Substitutions in a minibinder against ApaG

Target, the ApaG protein from Gammaproteobacteria: MSDRLPPLQIQVDSEYVEAQSEPQTDHYLFKYTVLMENRSEQFLTLTHRHWKITDGHGKTSEVSGEGVVGQTPKLAPGEIFQYSSSVALSTPIGSMQGFYTLLSDDGQVLQSPIARFRLLNPRSLH

Starting design, a 73-residue minibinder: MIEYEQKEIFIPIIEAKNFDDLLRLLRDIWRELKKKHPGLASAAYVEFPAEKNGKTIMVGYRITFFVEEPVKQ

Backbone model:
Amino acid sequence: MSDRLPPLQIQVDSEYVEAQSEPQTDHYLFKYTVLMENRSEQFLTLTHRHWKITDGHGKTSEVSGEGVVGQTPKLAPGEIFQYSSSVALSTPIGSMQGFYTLLSDDGQVLQSPIARFRLLNPRSLH
Amino acid sequence: MIEYEQKEIFIPIIEAKNFDDLLRLLRDIWRELKKKHPGLASAAYVEFPAEKNGKTIMVGYRITFFVEEPVKQ
Repeated sequence: MSDRLPPLQIQVDSEYVEAQSEPQTDHYLFKYTVLMENRSEQFLTLTHRHWKITDGHGKTSEVSGEGVVGQTPKLAPGEIFQYSSSVALSTPIGSMQGFYTLLSDDGQVLQSPIARFRLLNPRSLH
Repeated sequence: MIEYEQKEIFIPIIEAKNFDDLLRLLRDIWRELKKKHPGLASAAYVEFPAEKNGKTIMVGYRITFFVEEPVKQ
């Protein structure tokens, strides 16, 4: 069907964690907060996360796993779920993108994309 | 050709009781790993859940590191 709107509306806010970063050892730590809203008419269980992490040299790493932050949240229609996590890069800039795998009450396996967002140390912009 | 090796470290909840403690420990662990693996490229935070009476509880944190390595035979 051509009306394949993502089941979840996803917004991500990222921030550089200066206090725990250490540029002299190429440690650039970022916190990201994901807010998701179930825009579908069904209950959706978030079962898996899939991330592609890209550093400032264009090198990518992929992370996949069950749930998020130790949970497999089940969202009613219209329900919002929010969590925070972290990522460290060896460069002061990078990006993340990916998708969540979801299971609906009627047994469909769905995916919701996570649009690419920047990981940025503001002081590294020269 | 470049390949990534995944390395995992478990941090019990007694050592990182909250998110701020975890972030501080990540900096320290990164420093040690970077010395041993100059190709250390990134790290992702992963919680390590356990089950008690059929419910998920948090017992610690599992951290995945990606180390860039030359191709091995």

The site lies along the edge of a target β-sheet. Binder strand 3 runs beside target S85 to S90 and pairs with the backbone of A88 and S90. On one side, binder helix 1 covers target Q20, E22, T25 to H27, L29 and K31. On the other, the binder's strands face target K59, S61, V63 and the V69–G70 loop, with target R49 nearby. All structures and effects on binding described here come from computation, and none has been measured.

The W30→A substitution in helix 1 is expected to hurt binding. The tryptophan lies against target D26, H27, A88, L89 and S90 and hydrogen-bonds to the backbone of T25 and D26. With alanine, the binder cannot be placed reliably, probably because a methyl group leaves most of that space empty.

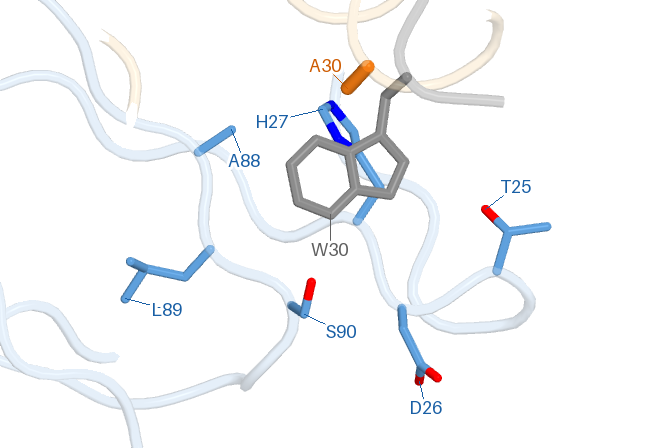
Binder W30→A near target T25 to H27 and A88 to S90, with the old side chain gray, the new one orange and target residues blue. The close-ups each come from a single predicted structure, whose polar contacts are dashed; the text counts only contacts that most of the models share.

With E47→R in strand 3, predicted affinity falls. The glutamate touches target V69 and hydrogen-bonds to the backbone of G70. The arginine variant has no dependable binding geometry, so it is only an inference that a long, positive side chain suits this loop poorly.

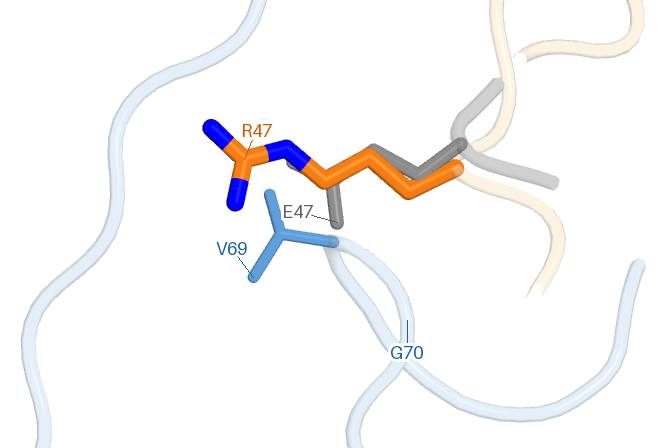
Binder E47→R beside target V69 and G70.

S42→G + Y45→V + E47→H, all in strand 3, leaves predicted binding essentially unchanged. Glycine gives up the serine's hydrogen bond to target S61, and valine only grazes target S85 and S86, where tyrosine rested on S86. Histidine keeps the contact with target V69 but not the bond to G70. New contacts from helix 1 to target E22 and H27 may offset these losses. The starting design remains the best so far.

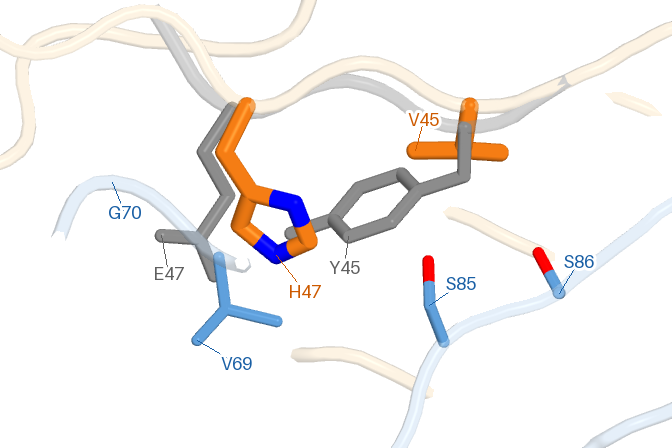
Binder Y45→V + E47→H with target V69, G70, S85 and S86.

Computed binding goes up with V46→E in strand 3. Valine hardly reaches target R49, whereas the longer, negatively charged glutamate forms a salt bridge with it, the likely source of the gain. Binder Y45 also adds a backbone hydrogen bond with target S85, although binder R27 loses its bond to target Q20 and binder E47 loosens from target V69. The substitution is carried forward.

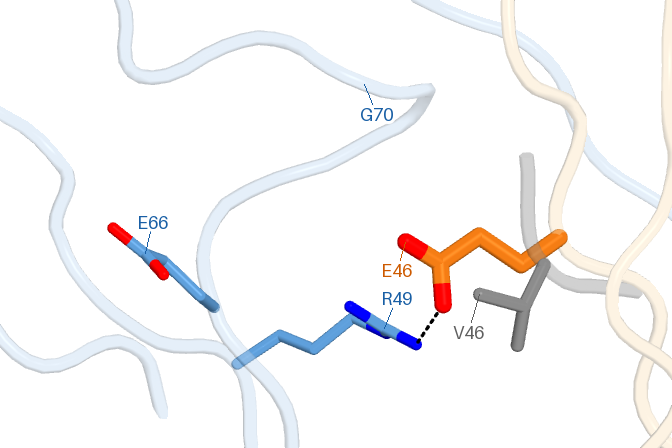
Binder V46→E with target R49, E66 and G70.

For A43→G in strand 3, predicted binding is reduced. The alanine pairs backbone to backbone with target A88, and the glycine variant has no well-defined position on the target. Glycine could make the same bond in principle, but its flexibility may unsettle the strand.

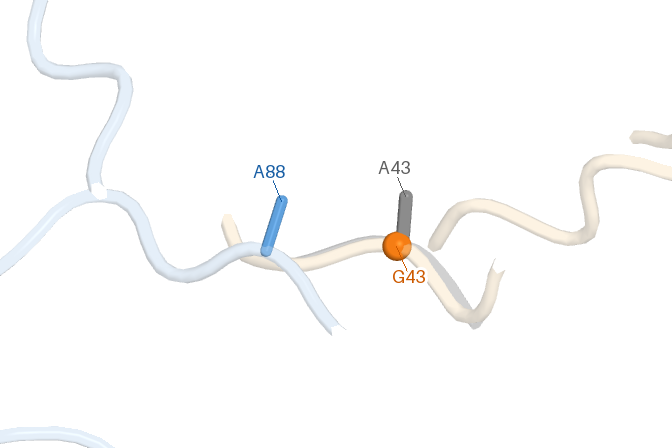
Binder A43→G opposite target A88.

E47→H, made alone on the design carrying E46, raises predicted affinity sharply. In that design E47 only skims target V69 and G70, while the histidine ring settles against V69. In helix 1, F19 gains contact with target S84 and S85, and D20 forms a salt bridge with target K31. A compact ring may seat the whole binder better than glutamate or arginine does. Its benefit in the earlier triple variant may have been masked by the other substitutions, or may depend on E46. The best design so far now carries E46 and H47.

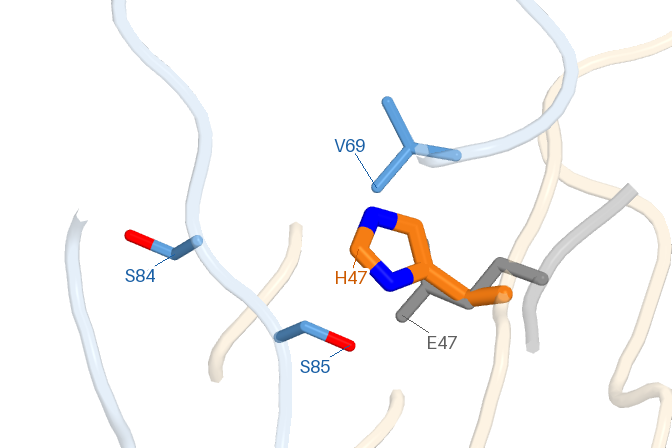
Binder E47→H with target V69, S84 and S85.

A43→M is expected to hurt binding badly. The backbone bond to target A88 survives, but helix 1 shifts its contacts: binder F19, D20 and L23 let go of target S84, K31 and V17, respectively. Extra bulk on the pairing strand may disturb how the rest of the binder sits.

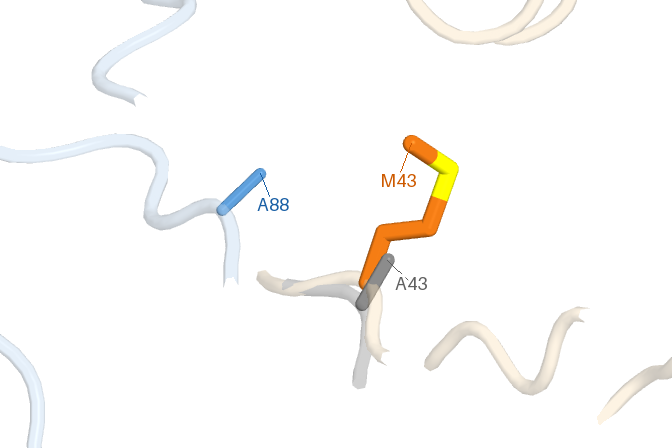
Binder A43→M opposite target A88.

With W30→K, computed binding goes down steeply. The tryptophan here spans target D26, H27 and A88 to S90 and bonds to the backbone of T25, and the lysine variant yields no trustworthy complex. Taken with the alanine result, this suggests that the spot needs a broad, flat ring, which a long flexible chain cannot replace.

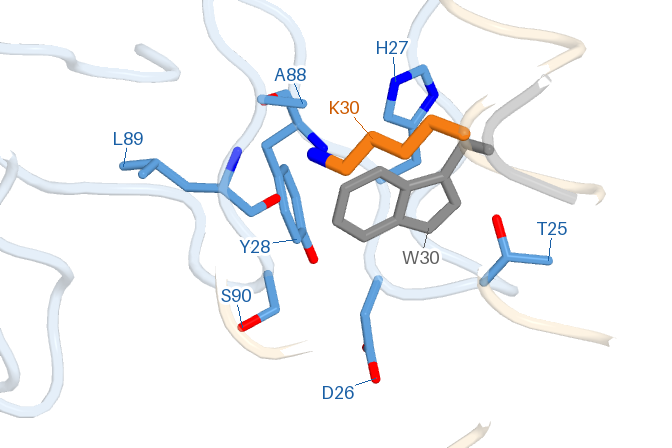
Binder W30→K, laid onto the earlier design's pose, with target T25 to Y28 and A88 to S90.

Predicted affinity falls a long way with D20→Y in helix 1. The aspartate's salt bridge to target K31 gives way to a contact between tyrosine and target V17. Binder F19 also parts from target S84, and binder L26 from target L29. The lost charge pair and the bulkier side chain may both contribute.

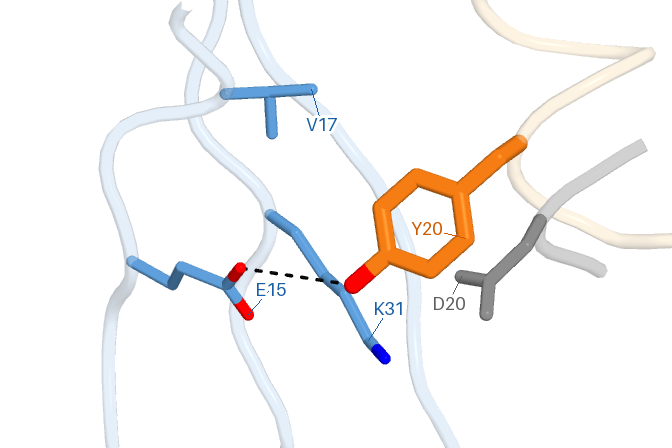
Binder D20→Y with target E15, V17 and K31.

F66→Y in strand 5 leaves predicted binding about the same. Either ring lies on target S61 and V63, and tyrosine adds a hydrogen bond to the backbone of target E62. Meanwhile the bridge from binder D20 to target K31 disappears, so gain and loss may cancel. F66 is retained.

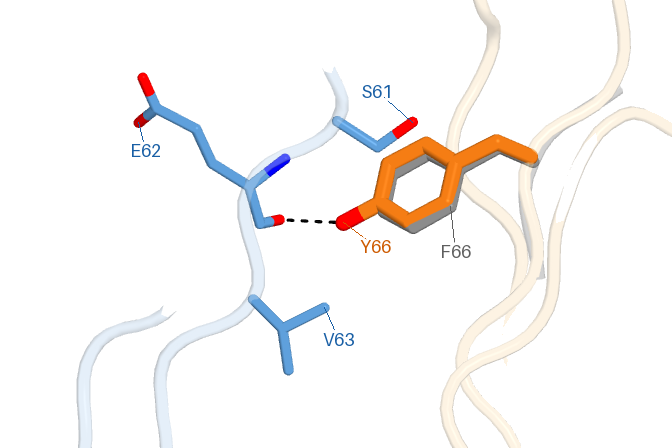
Binder F66→Y with target S61, E62 and V63.

With A43→R, predicted binding is greatly reduced. Where alanine pairs with the backbone of target A88, arginine leaves the binder's placement uncertain. As with methionine, a long side chain seems hard to accommodate where the strands meet.

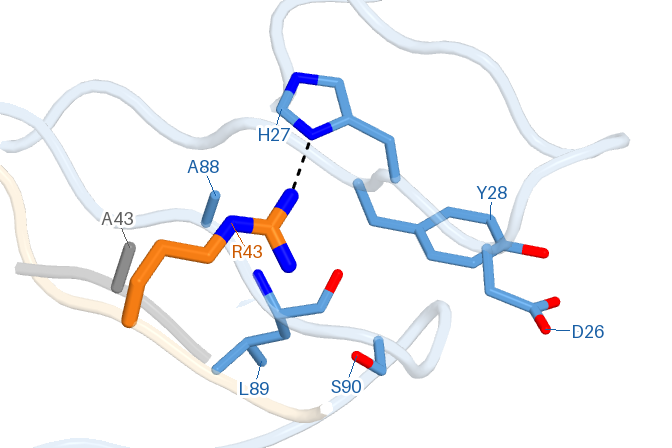
Binder A43→R with target D26 to Y28 and A88 to S90.

L26→H in helix 1 is expected to help binding. Histidine keeps the leucine's contact with target L29 and adds a hydrogen bond to target S86. A ring with polar nitrogens plausibly suits a spot where a nonpolar side chain lies near a hydroxyl. The gain comes even though binder W30 loses its contacts with target T25 and D26, and binder K34 its salt bridge to D26. H26 joins E46 and H47 in the best design so far.

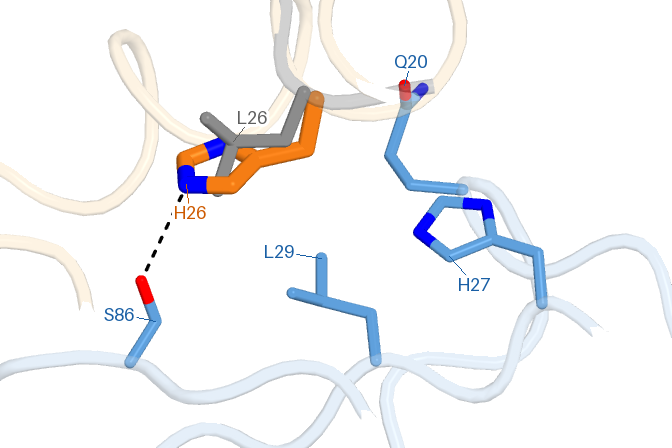
Binder L26→H with target Q20, H27, L29 and S86.

When A43→M is made on this updated design, computed binding goes down sharply. The backbone pairing with target A88 again holds while helix 1 loses contacts, here from binder D20 to target K31 and from binder R27 to target Q20 and E22. The same outcome on two backgrounds supports a size limit at position 43.

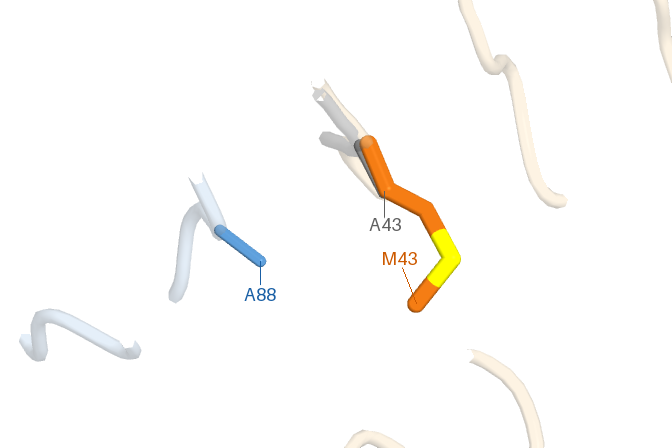
Binder A43→M and target A88.

Predicted affinity falls with F19→E in helix 1. Phenylalanine lies across target K31, S84 and S85. Glutamate forms a salt bridge with K31 but reaches neither serine, and binder D20 loses its own bridge to that lysine. The variant appears to swap one charge pair for another while giving up the ring's packing.

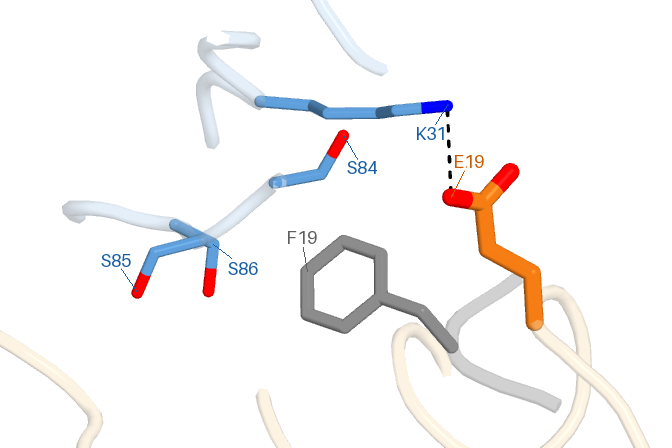
Binder F19→E with target K31 and S84 to S86.

F19→R is expected to hurt binding severely. The ring's contacts vanish, a positive charge sits close to target K31, and the bridge from binder D20 is lost. Farther off, binder Y45 leaves target V87 and A88, and binder R62 comes near the like-charged target R49. Repulsion may explain why arginine costs more than glutamate here.

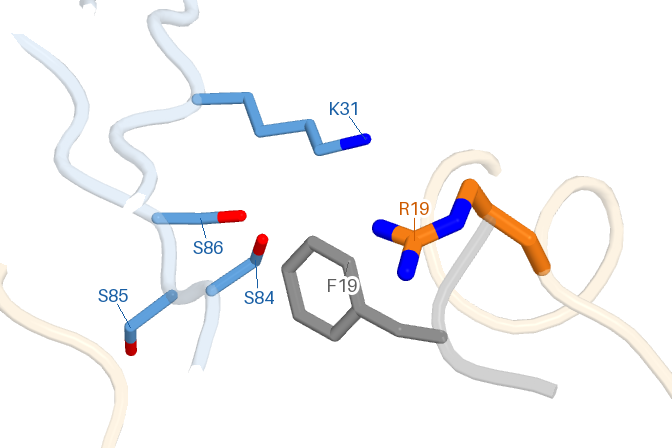
Binder F19→R with target K31 and S84 to S86.

For L23→N in helix 1, predicted binding is much reduced. Leucine touches target V17, while asparagine touches V17, Q20 and L29, so the local contacts do not explain the drop. Possible causes are the cost of burying an amide, asparagine's weaker preference for helices, and the accompanying loss of the bridge from binder D20 to target K31.

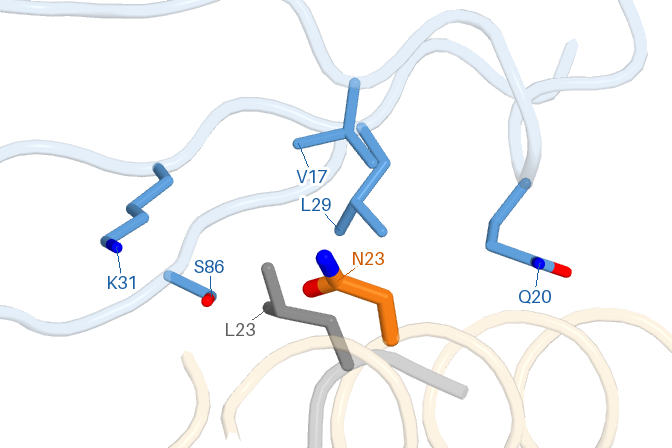
Binder L23→N with target V17, Q20, L29, K31 and S86.

Computed binding holds roughly steady with R31→K in helix 1. Arginine forms a salt bridge with target E22, which lysine scarcely reaches. That bridge therefore seems to contribute little, and the best design so far keeps R31.

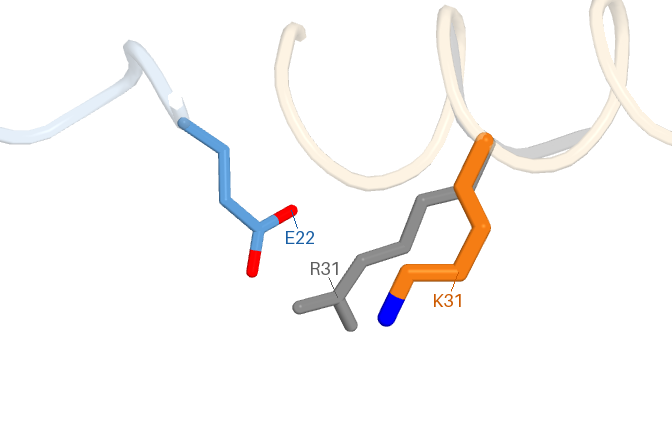
Binder R31→K beside target E22.

With A41→T + Y61→K + R62→D, predicted affinity rises. In strand 3, threonine preserves the alanine's backbone hydrogen bonds with target S90. In strand 4, lysine gives up the tyrosine's bond to target S86 and only brushes target G70. In the adjoining loop, aspartate forms a salt bridge with target R49, where arginine had no stable contact. Binder Q6 also gains hydrogen bonds to target T60 and S61, while binder Y4 leaves target D55 and K59. The new charge pair is a plausible contributor, but no variant separates the three substitutions, and all are kept.

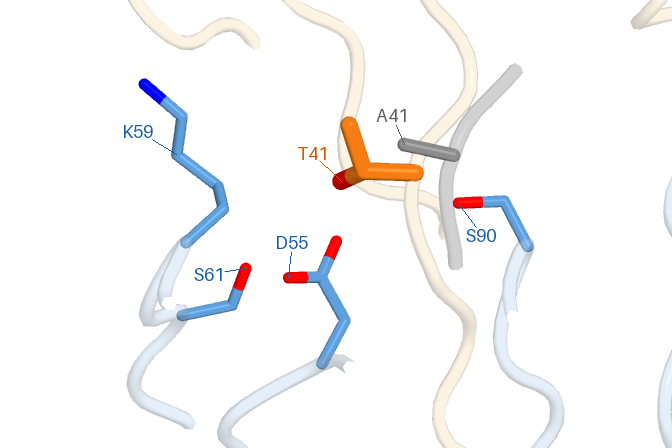
Binder A41→T with target D55, K59, S61 and S90.

The best design overall carries L26→H + A41→T + V46→E + E47→H + Y61→K + R62→D, and its predicted binding is greatly improved over the start. Its sequence is: MIEYEQKEIFIPIIEAKNFDDLLRLHRDIWRELKKKHPGLTSAAYEHFPAEKNGKTIMVGKDITFFVEEPVKQ

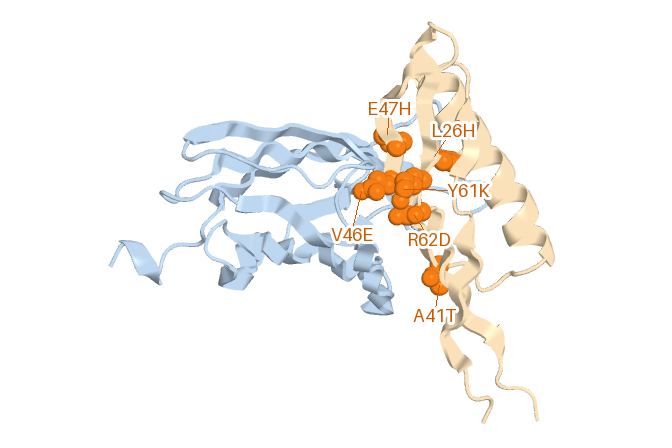
The whole final complex, with the target pale blue, the binder pale orange and side chains that differ from the start as orange spheres.

The predictions favor a binder that pairs a strand with the backbone of target S86, A88 and S90, here through binder positions 45, 43 and 41. Alanine is preferred at 43, over both flexible glycine and long methionine or arginine. Histidine is preferred at 47, where in the final complex it touches target S85 and hydrogen-bonds to S86. Target R49 is best met with negative charge, from binder E46 and possibly D62.

On the binder's helix, the predictions favor tryptophan at 30, between the target's D26–H27 loop and A88 to S90. They also favor phenylalanine at 19, aspartate at 20, leucine at 23 and histidine at 26, although of these only L23 is among the main contacts of the final complex. Binder positions 31 and 66 tolerate the conservative changes tried. The changes to avoid are removing the ring at 19 or 30, putting tyrosine at 20, asparagine at 23 or arginine at 47, and bringing positive charge close to target K31.